# Design review: a minibinder for a Brassiceae C2 domain-containing protein

The target was a C2 domain-containing protein from Brassiceae, possibly represented here by a single domain.

Target sequence: MVWYGYCDDEPDTFISFDPVFTDTQHNLKNPNFSFVFDFELVYRRAPEPNSDSDSDEDLEDLCNLETRIVRQTHEFDRDWLIGGDREQIQANVFQILKMIQVPSYSDIVYTLTFKIFDLKKRESECDSPVIERIRVEIDVIVPRFPGDNDDVDM

The binder was a 75-residue minibinder.

Starting sequence: SRARVAREGNTLRVWVRIGGRNRNIIQVKIRGDRVDVYYGMAQTSKMRPEVIESMLDLVRDYLVDPSERTRELPN

Predicted starting complex, target first:
Amino acid sequence: MVWYGYCDDEPDTFISFDPVFTDTQHNLKNPNFSFVFDFELVYRRAPEPNSDSDSDEDLEDLCNLETRIVRQTHEFDRDWLIGGDREQIQANVFQILKMIQVPSYSDIVYTLTFKIFDLKKRESECDSPVIERIRVEIDVIVPRFPGDNDDVDM
Amino acid sequence: SRARVAREGNTLRVWVRIGGRNRNIIQVKIRGDRVDVYYGMAQTSKMRPEVIESMLDLVRDYLVDPSERTRELPN
Repeated sequence: MVWYGYCDDEPDTFISFDPVFTDTQHNLKNPNFSFVFDFELVYRRAPEPNSDSDSDEDLEDLCNLETRIVRQTHEFDRDWLIGGDREQIQANVFQILKMIQVPSYSDIVYTLTFKIFDLKKRESECDSPVIERIRVEIDVIVPRFPGDNDDVDM
Repeated sequence: SRARVAREGNTLRVWVRIGGRNRNIIQVKIRGDRVDVYYGMAQTSKMRPEVIESMLDLVRDYLVDPSERTRELPN
């Protein structure tokens, strides 16, 4: 069954965005000068194009895809991350995704833009809890892992 | 449509076949004495709460009995 432009759909993705708030008084005296992002990036190698079965075996094949997990921690200046309007935040999201070598699929861009804009709104409120860090997991299916040589397909 | 749980180490993933593609809807990470639940925002924002609850029930049942791997979701 074809659903939403079968041949042109972006690969499936999963993304979560979880602020971690500090309980310690040591951190309460430090304004959020920057935001620390802990990325857990799960890359799954796309299956070969000649697989066309829609049976339950396809789900087991997805669970057995070659997988690479990359963990990265990055610190972003507060004014850069949330100081702009929604369009500037989206432009910054494209830059973040390029830096962490994650494809700019629409679900990922939409979710990060929305969550960072929501963070901007939260940070304008009085008495907001202090964010210690933000955990982001991104799980993507890619044709090749980042850093792999493109000449291999030739 | 039918939900299925797959386990990868300490991560449980709930998959649903939508539009001819398998979509990862929920991830559950087992962290010792607690579990952390993560929702796919793009996928779950369009789902009724009872559908999401059915998937969470499947995960809970799977944690008790790993043979409970699939469940038909409410319409």

The site spanned target strands carrying F14, R44, E137, D139 and I141, a helical stretch from D58 to C63, and loops bearing the acidic D8, E10 and D12 and the nonpolar P47, P49 and L65. All structures and binding effects described here were predicted by computation, and none was measured.

## 1. R to M at position 21

Binder R21, in strand 3, had no assignable contacts because the starting design could not be placed reliably on the target. The predicted effect of methionine was strongly positive, and this mutant became the best design so far. M21 only grazed target P49, so removing a charge near that nonpolar residue may have mattered more than added packing.

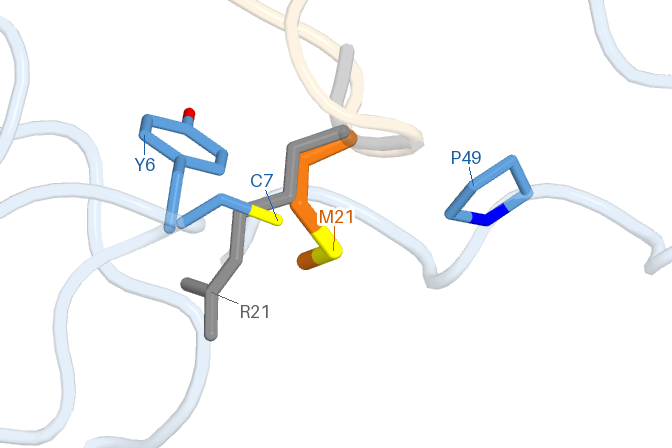
R to M at position 21 near target Y6, C7 and P49, with the old binder overlaid on the new pose (old side chain gray, new orange, target residues blue). Only one of the repeated predictions is pictured each time, with dashes for its possible hydrogen bonds; the description keeps to bonds found in a majority of the models.

## 2. R to W at position 13

In strand 2, binder R13 lay against target L65 and R44, despite sharing the latter's charge. Tryptophan had a large negative predicted effect and was dropped. W13 still touched target R44 but not L65, and binder E8 lost contact with target C63 and the L65 backbone. The bulky ring probably fitted poorly.

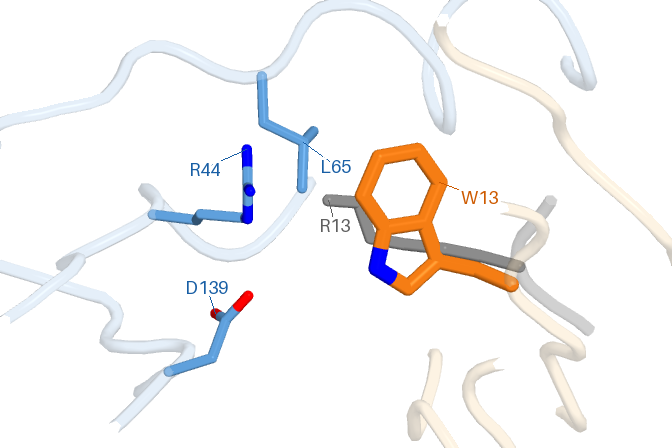
R to W at position 13, with target R44, L65 and D139.

## 3. I to Y at position 25

Binder I25, in strand 3, only brushed target F14. With tyrosine the predicted effect was strongly negative, so isoleucine stayed. Y25 reached target W3, while binder E8 and R13 lost their contacts with target L65. Accommodating the larger ring may have disturbed the interface.

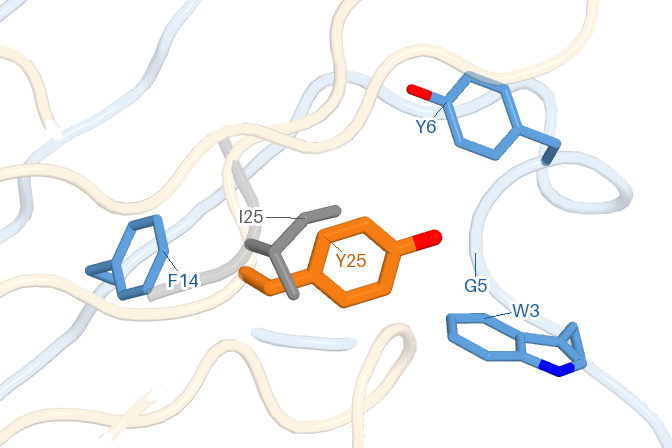
I to Y at position 25, with target W3, G5, Y6 and F14.

## 4. Q to G at position 27

Further along strand 3, binder Q27 rested on target F14 and hydrogen-bonded to target D139. Glycine was rejected after a large negative predicted effect. G27 hardly reached F14 and lost the hydrogen bond, a likely cause, and glycine's flexibility may also have loosened the strand.

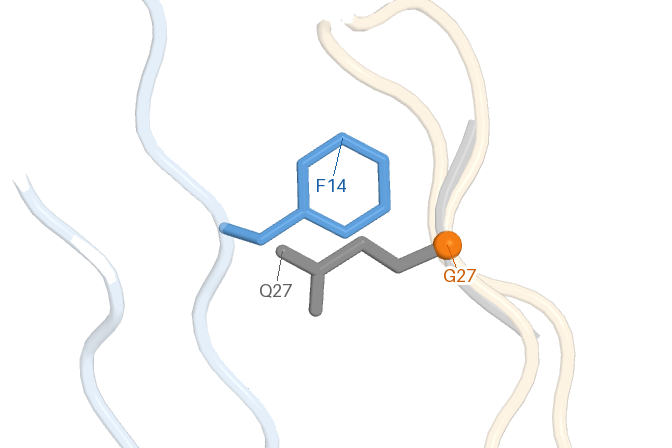
Q to G at position 27 beside target F14, with the old binder overlaid on the new pose.

## 5. I to A at position 26

Binder I26, also in strand 3, made marginal contact with target F14. The predicted effect was neutral, and alanine was not kept. A26 touched F14 just as lightly, suggesting that this side chain contributed little. Binder E8 lost contact with target C63 and L65, perhaps offset by new contacts with target Y6 and D8.

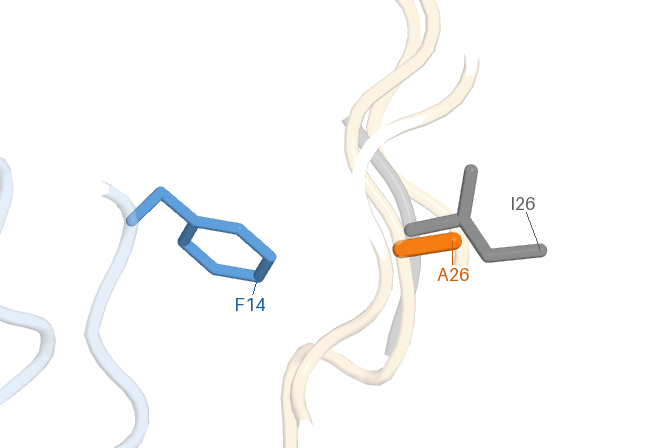
I to A at position 26, with target F14.

## 6. R to N at position 69

From a binder loop, R69 leaned on target L59 and formed a salt bridge with target E60. Asparagine made little predicted difference and was not adopted. N69 retained only the L59 contact, so the salt bridge appeared dispensable.

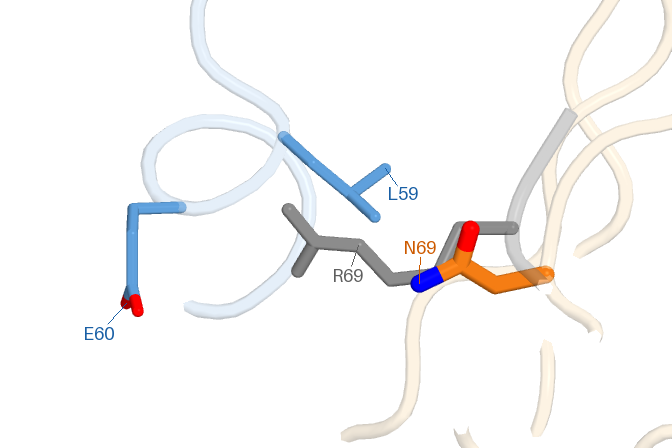
R to N at position 69, with target L59 and E60.

## 7. R to D at position 4, I to Q at position 25, K to I at position 29

Binder R4, in strand 1, skimmed target S55, D58, L59 and L62. In strand 3, binder I25 grazed target F14 and binder K29 formed a salt bridge with target E137. Together the substitutions had a strongly negative predicted effect, and all were discarded. The mutant had no reliable placement. Adding an acid near target D58 and removing the partner of E137 were plausible causes, but no substitution was tested alone.

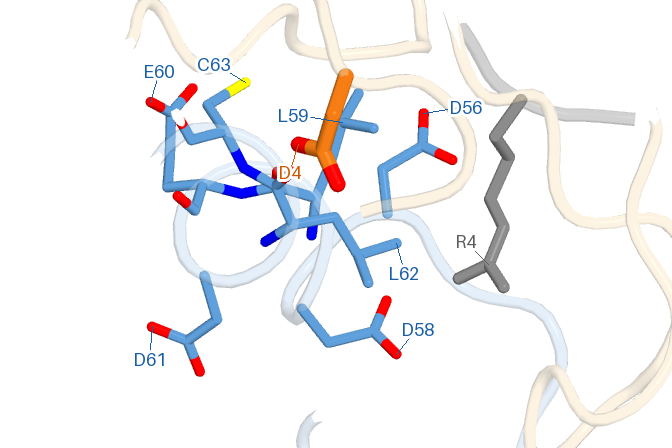
R to D at position 4 near target D58, L59 and L62, with the mutant overlaid on the earlier design's pose.

## 8. E to F at position 8

Binder E8, in strand 1, formed a salt bridge with target R44, touched target C63 and N64, and hydrogen-bonded to the target's L65 backbone. The predicted effect was large and negative, leaving glutamate in place. The binder shifted, and F8 only skirted target C63, N64 and T67. This spot probably needed a polar side chain capable of hydrogen bonding.

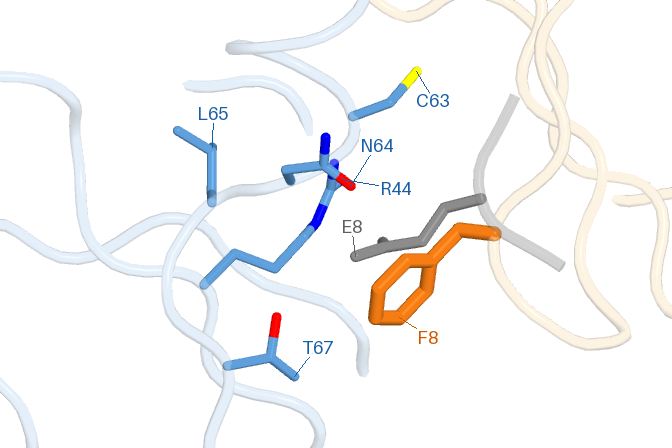
E to F at position 8, with target R44, C63, N64, L65 and T67.

## 9. N to L at position 22

In strand 3, binder N22 hydrogen-bonded to the backbone of target P47 and touched target L62. Leucine was neutral in predicted effect and was not carried forward. L22 lay against both residues, so nonpolar contact may have made up for the hydrogen bond.

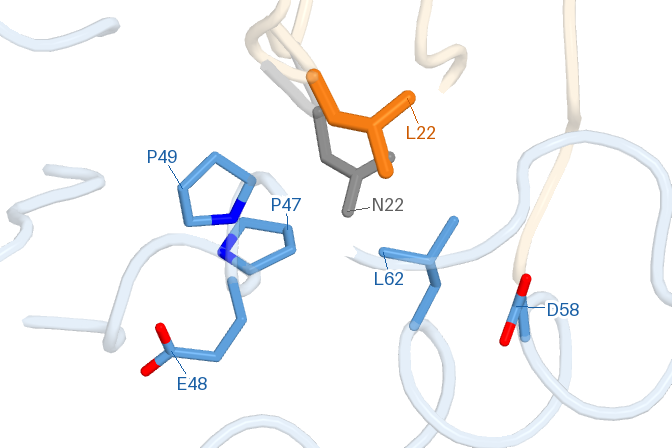
N to L at position 22, with target P47, P49, D58 and L62.

## 10. N to K at position 24

Binder N24, in strand 3, made a backbone hydrogen bond to target D12 and sat against target F14. Lysine produced a strongly negative predicted effect and was set aside. No dependable binding arrangement emerged, possibly because a long cationic chain was crowded here or repelled by target R44.

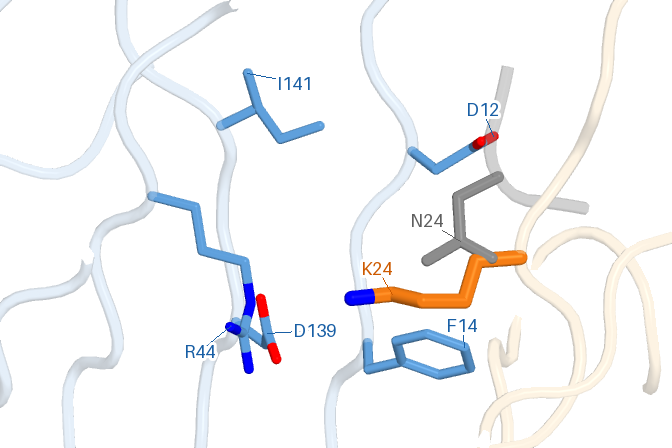
N to K at position 24, with target D12, F14, R44 and I141.

## 11. R to V at position 13

This mutant replaced binder R13, the strand 2 residue touching target R44 and L65. A large negative predicted effect ruled valine out. The binder could no longer be placed with confidence, and the short, branched side chain may have been unable to reach the target.

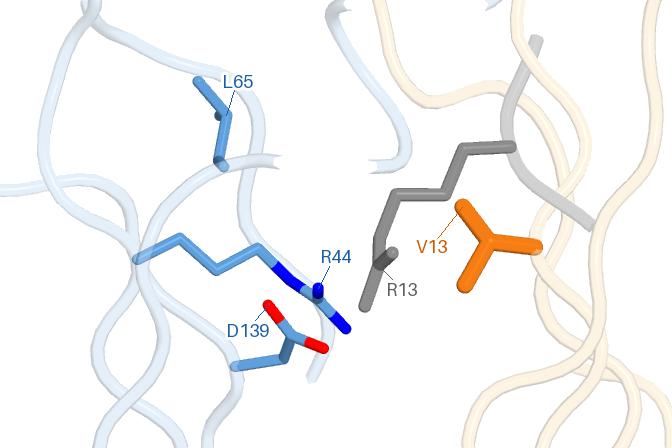
R to V at position 13, with target R44, L65 and D139.

## 12. R to E at position 23

From strand 3, binder R23 formed a salt bridge with target D12 and hydrogen-bonded to the backbone of target E10. The predicted effect of reversing its charge was strongly negative, and arginine stayed. The mutant lacked a credible pose, most likely because glutamate repelled this acidic loop.

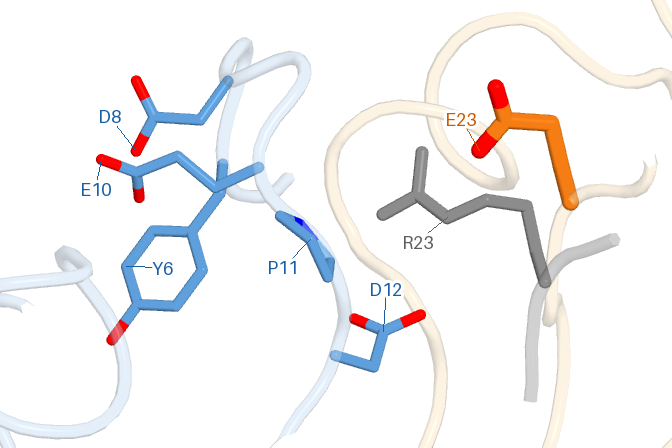
R to E at position 23, with target D8, E10 and D12.

## 13. N to A at position 24

Alanine shortened binder N24, which touched target F14 and bonded through its backbone to target D12. The predicted effect was positive, and A24 joined M21 in the best design so far. A24 kept the backbone bond and nestled against both target residues. Given the result with lysine, a small side chain probably let strand 3 sit more snugly.

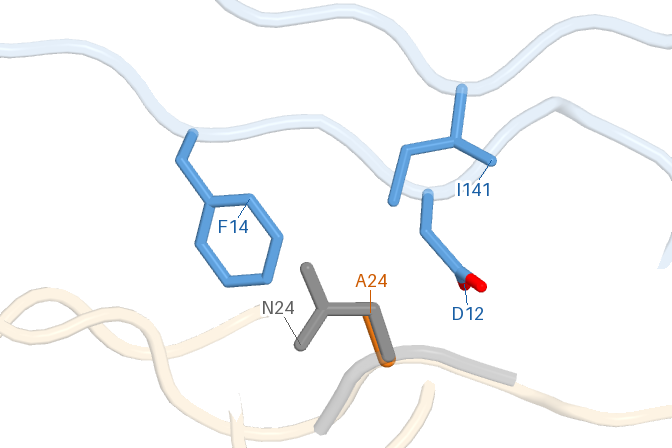
N to A at position 24, with target D12, F14 and I141.

## 14. A to S at position 42

Binder A42, in helix 1, lightly touched target D107. Serine left predicted binding essentially unchanged and was not kept. S42 hydrogen-bonded to D107 through its backbone, so the hydroxyl seemed to add little.

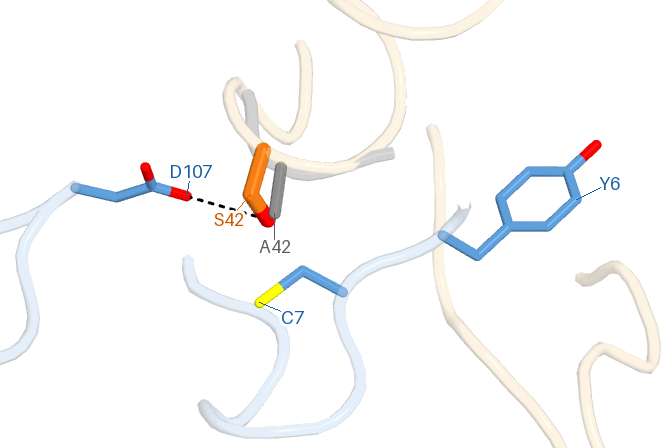
A to S at position 42, with target Y6, C7 and D107.

## 15. A to L at position 42

The same binder alanine, at the edge of target D107, was changed to leucine. The predicted effect was neutral, so alanine remained. L42 met target Y6 instead, suggesting a tolerant, peripheral position.

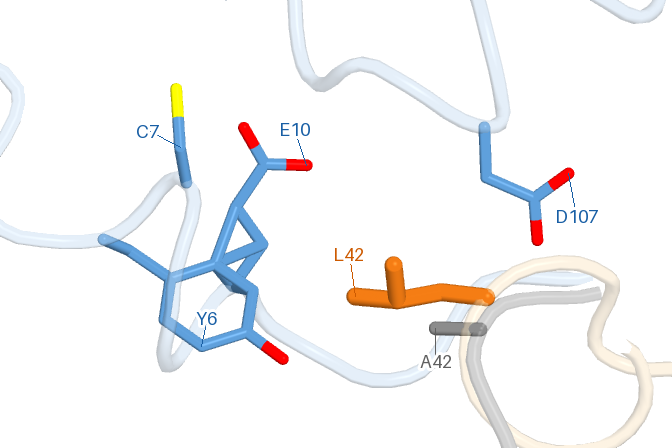
A to L at position 42, with target Y6, C7, E10 and D107.

## 16. E to Q at position 8, R to F at position 13, E to R at position 53

Binder E8 paired with target R44, touched target C63 and hydrogen-bonded to the target backbone at N64 and L65. Binder R13 lay against the like-charged target R44, while binder E53, in helix 2, had no consistent contact. The combined predicted effect was positive, and all three substitutions entered the best design so far.

Q8 lost the salt bridge but touched target C63 and N64 and hydrogen-bonded to target T67 and the L65 backbone. F13 settled against target F14, R44 and I141, and R53 still had no steady partner. Phenylalanine may have relieved repulsion while fitting better than tryptophan or valine, although no single substitution could be credited.

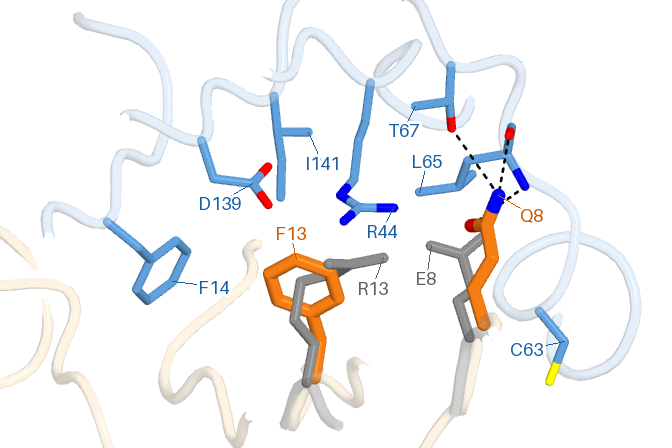
E to Q at position 8 and R to F at position 13, with target F14, R44, L65, T67 and I141.

## 17. K to Q at position 29, Y to F at position 39, M to L at position 41

Binder K29 formed a salt bridge with target E137, binder Y39 in strand 4 grazed target F14, and binder M41 in helix 1 rested on target Y6 and D107. The net predicted effect was neutral, and none of the substitutions was retained. Q29 hydrogen-bonded to target E137, F39 still grazed target F14, and L41 touched target Y6 and Y110. Each may have preserved enough of its predecessor's role.

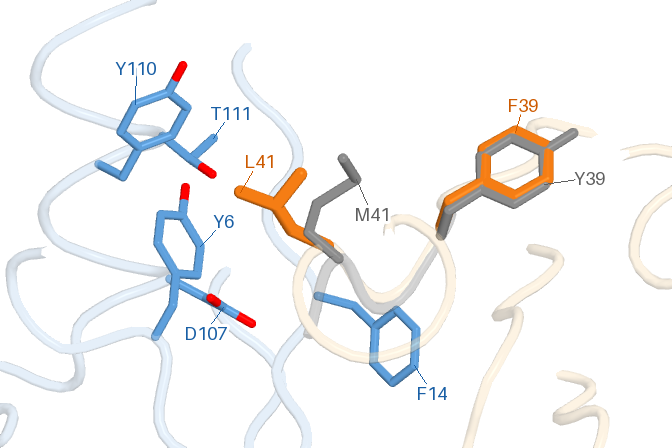
M to L at position 41 and Y to F at position 39, with target Y6, F14, D107 and Y110.

## The best design and what the predictions favored

Mutant 16 was the best overall, with a strongly positive predicted effect relative to the start. It carried E to Q at position 8, R to F at 13, R to M at 21, N to A at 24 and E to R at 53.

Final sequence: SRARVARQGNTLFVWVRIGGMNRAIIQVKIRGDRVDVYYGMAQTSKMRPEVIRSMLDLVRDYLVDPSERTRELPN

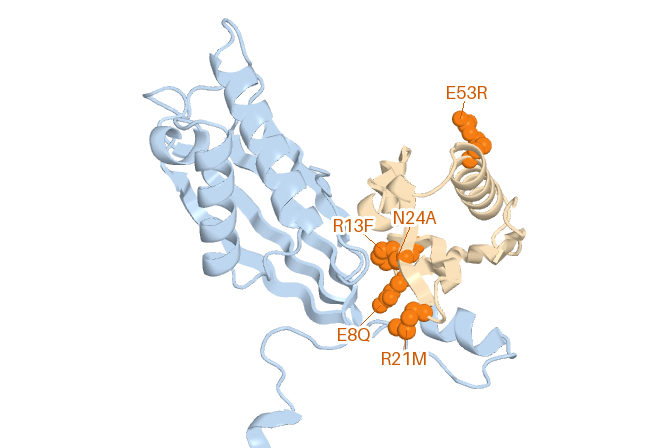
The whole final complex, with the target pale blue, the binder pale orange and side chains that differ from the start as orange spheres.

Binder strand 3 carried much of the modelled interface. There the predictions favored methionine over arginine at 21 beside target P49, a positive charge at 23 facing target D12, and a small residue at 24. They also favored a side chain at 27 able to touch target F14 and hydrogen-bond to target D139.

On strands 1 and 2, the favored combination had a hydrogen-bonding residue at 8 and a medium-sized aromatic at 13. Binder W15 lay against target P47, L62, L65 and I141, and binder R17 and K46 paired with target D58 and D8 respectively, though these three were never varied. Binder positions 22, 26, 42 and 69 tolerated the substitutions tried, as did 29, 39 and 41 when changed conservatively together.

The predictions argued against phenylalanine at binder position 8, tryptophan or valine at 13, glutamate at 23, lysine at 24, tyrosine at 25, glycine at 27, and the combination of D4, Q25 and I29.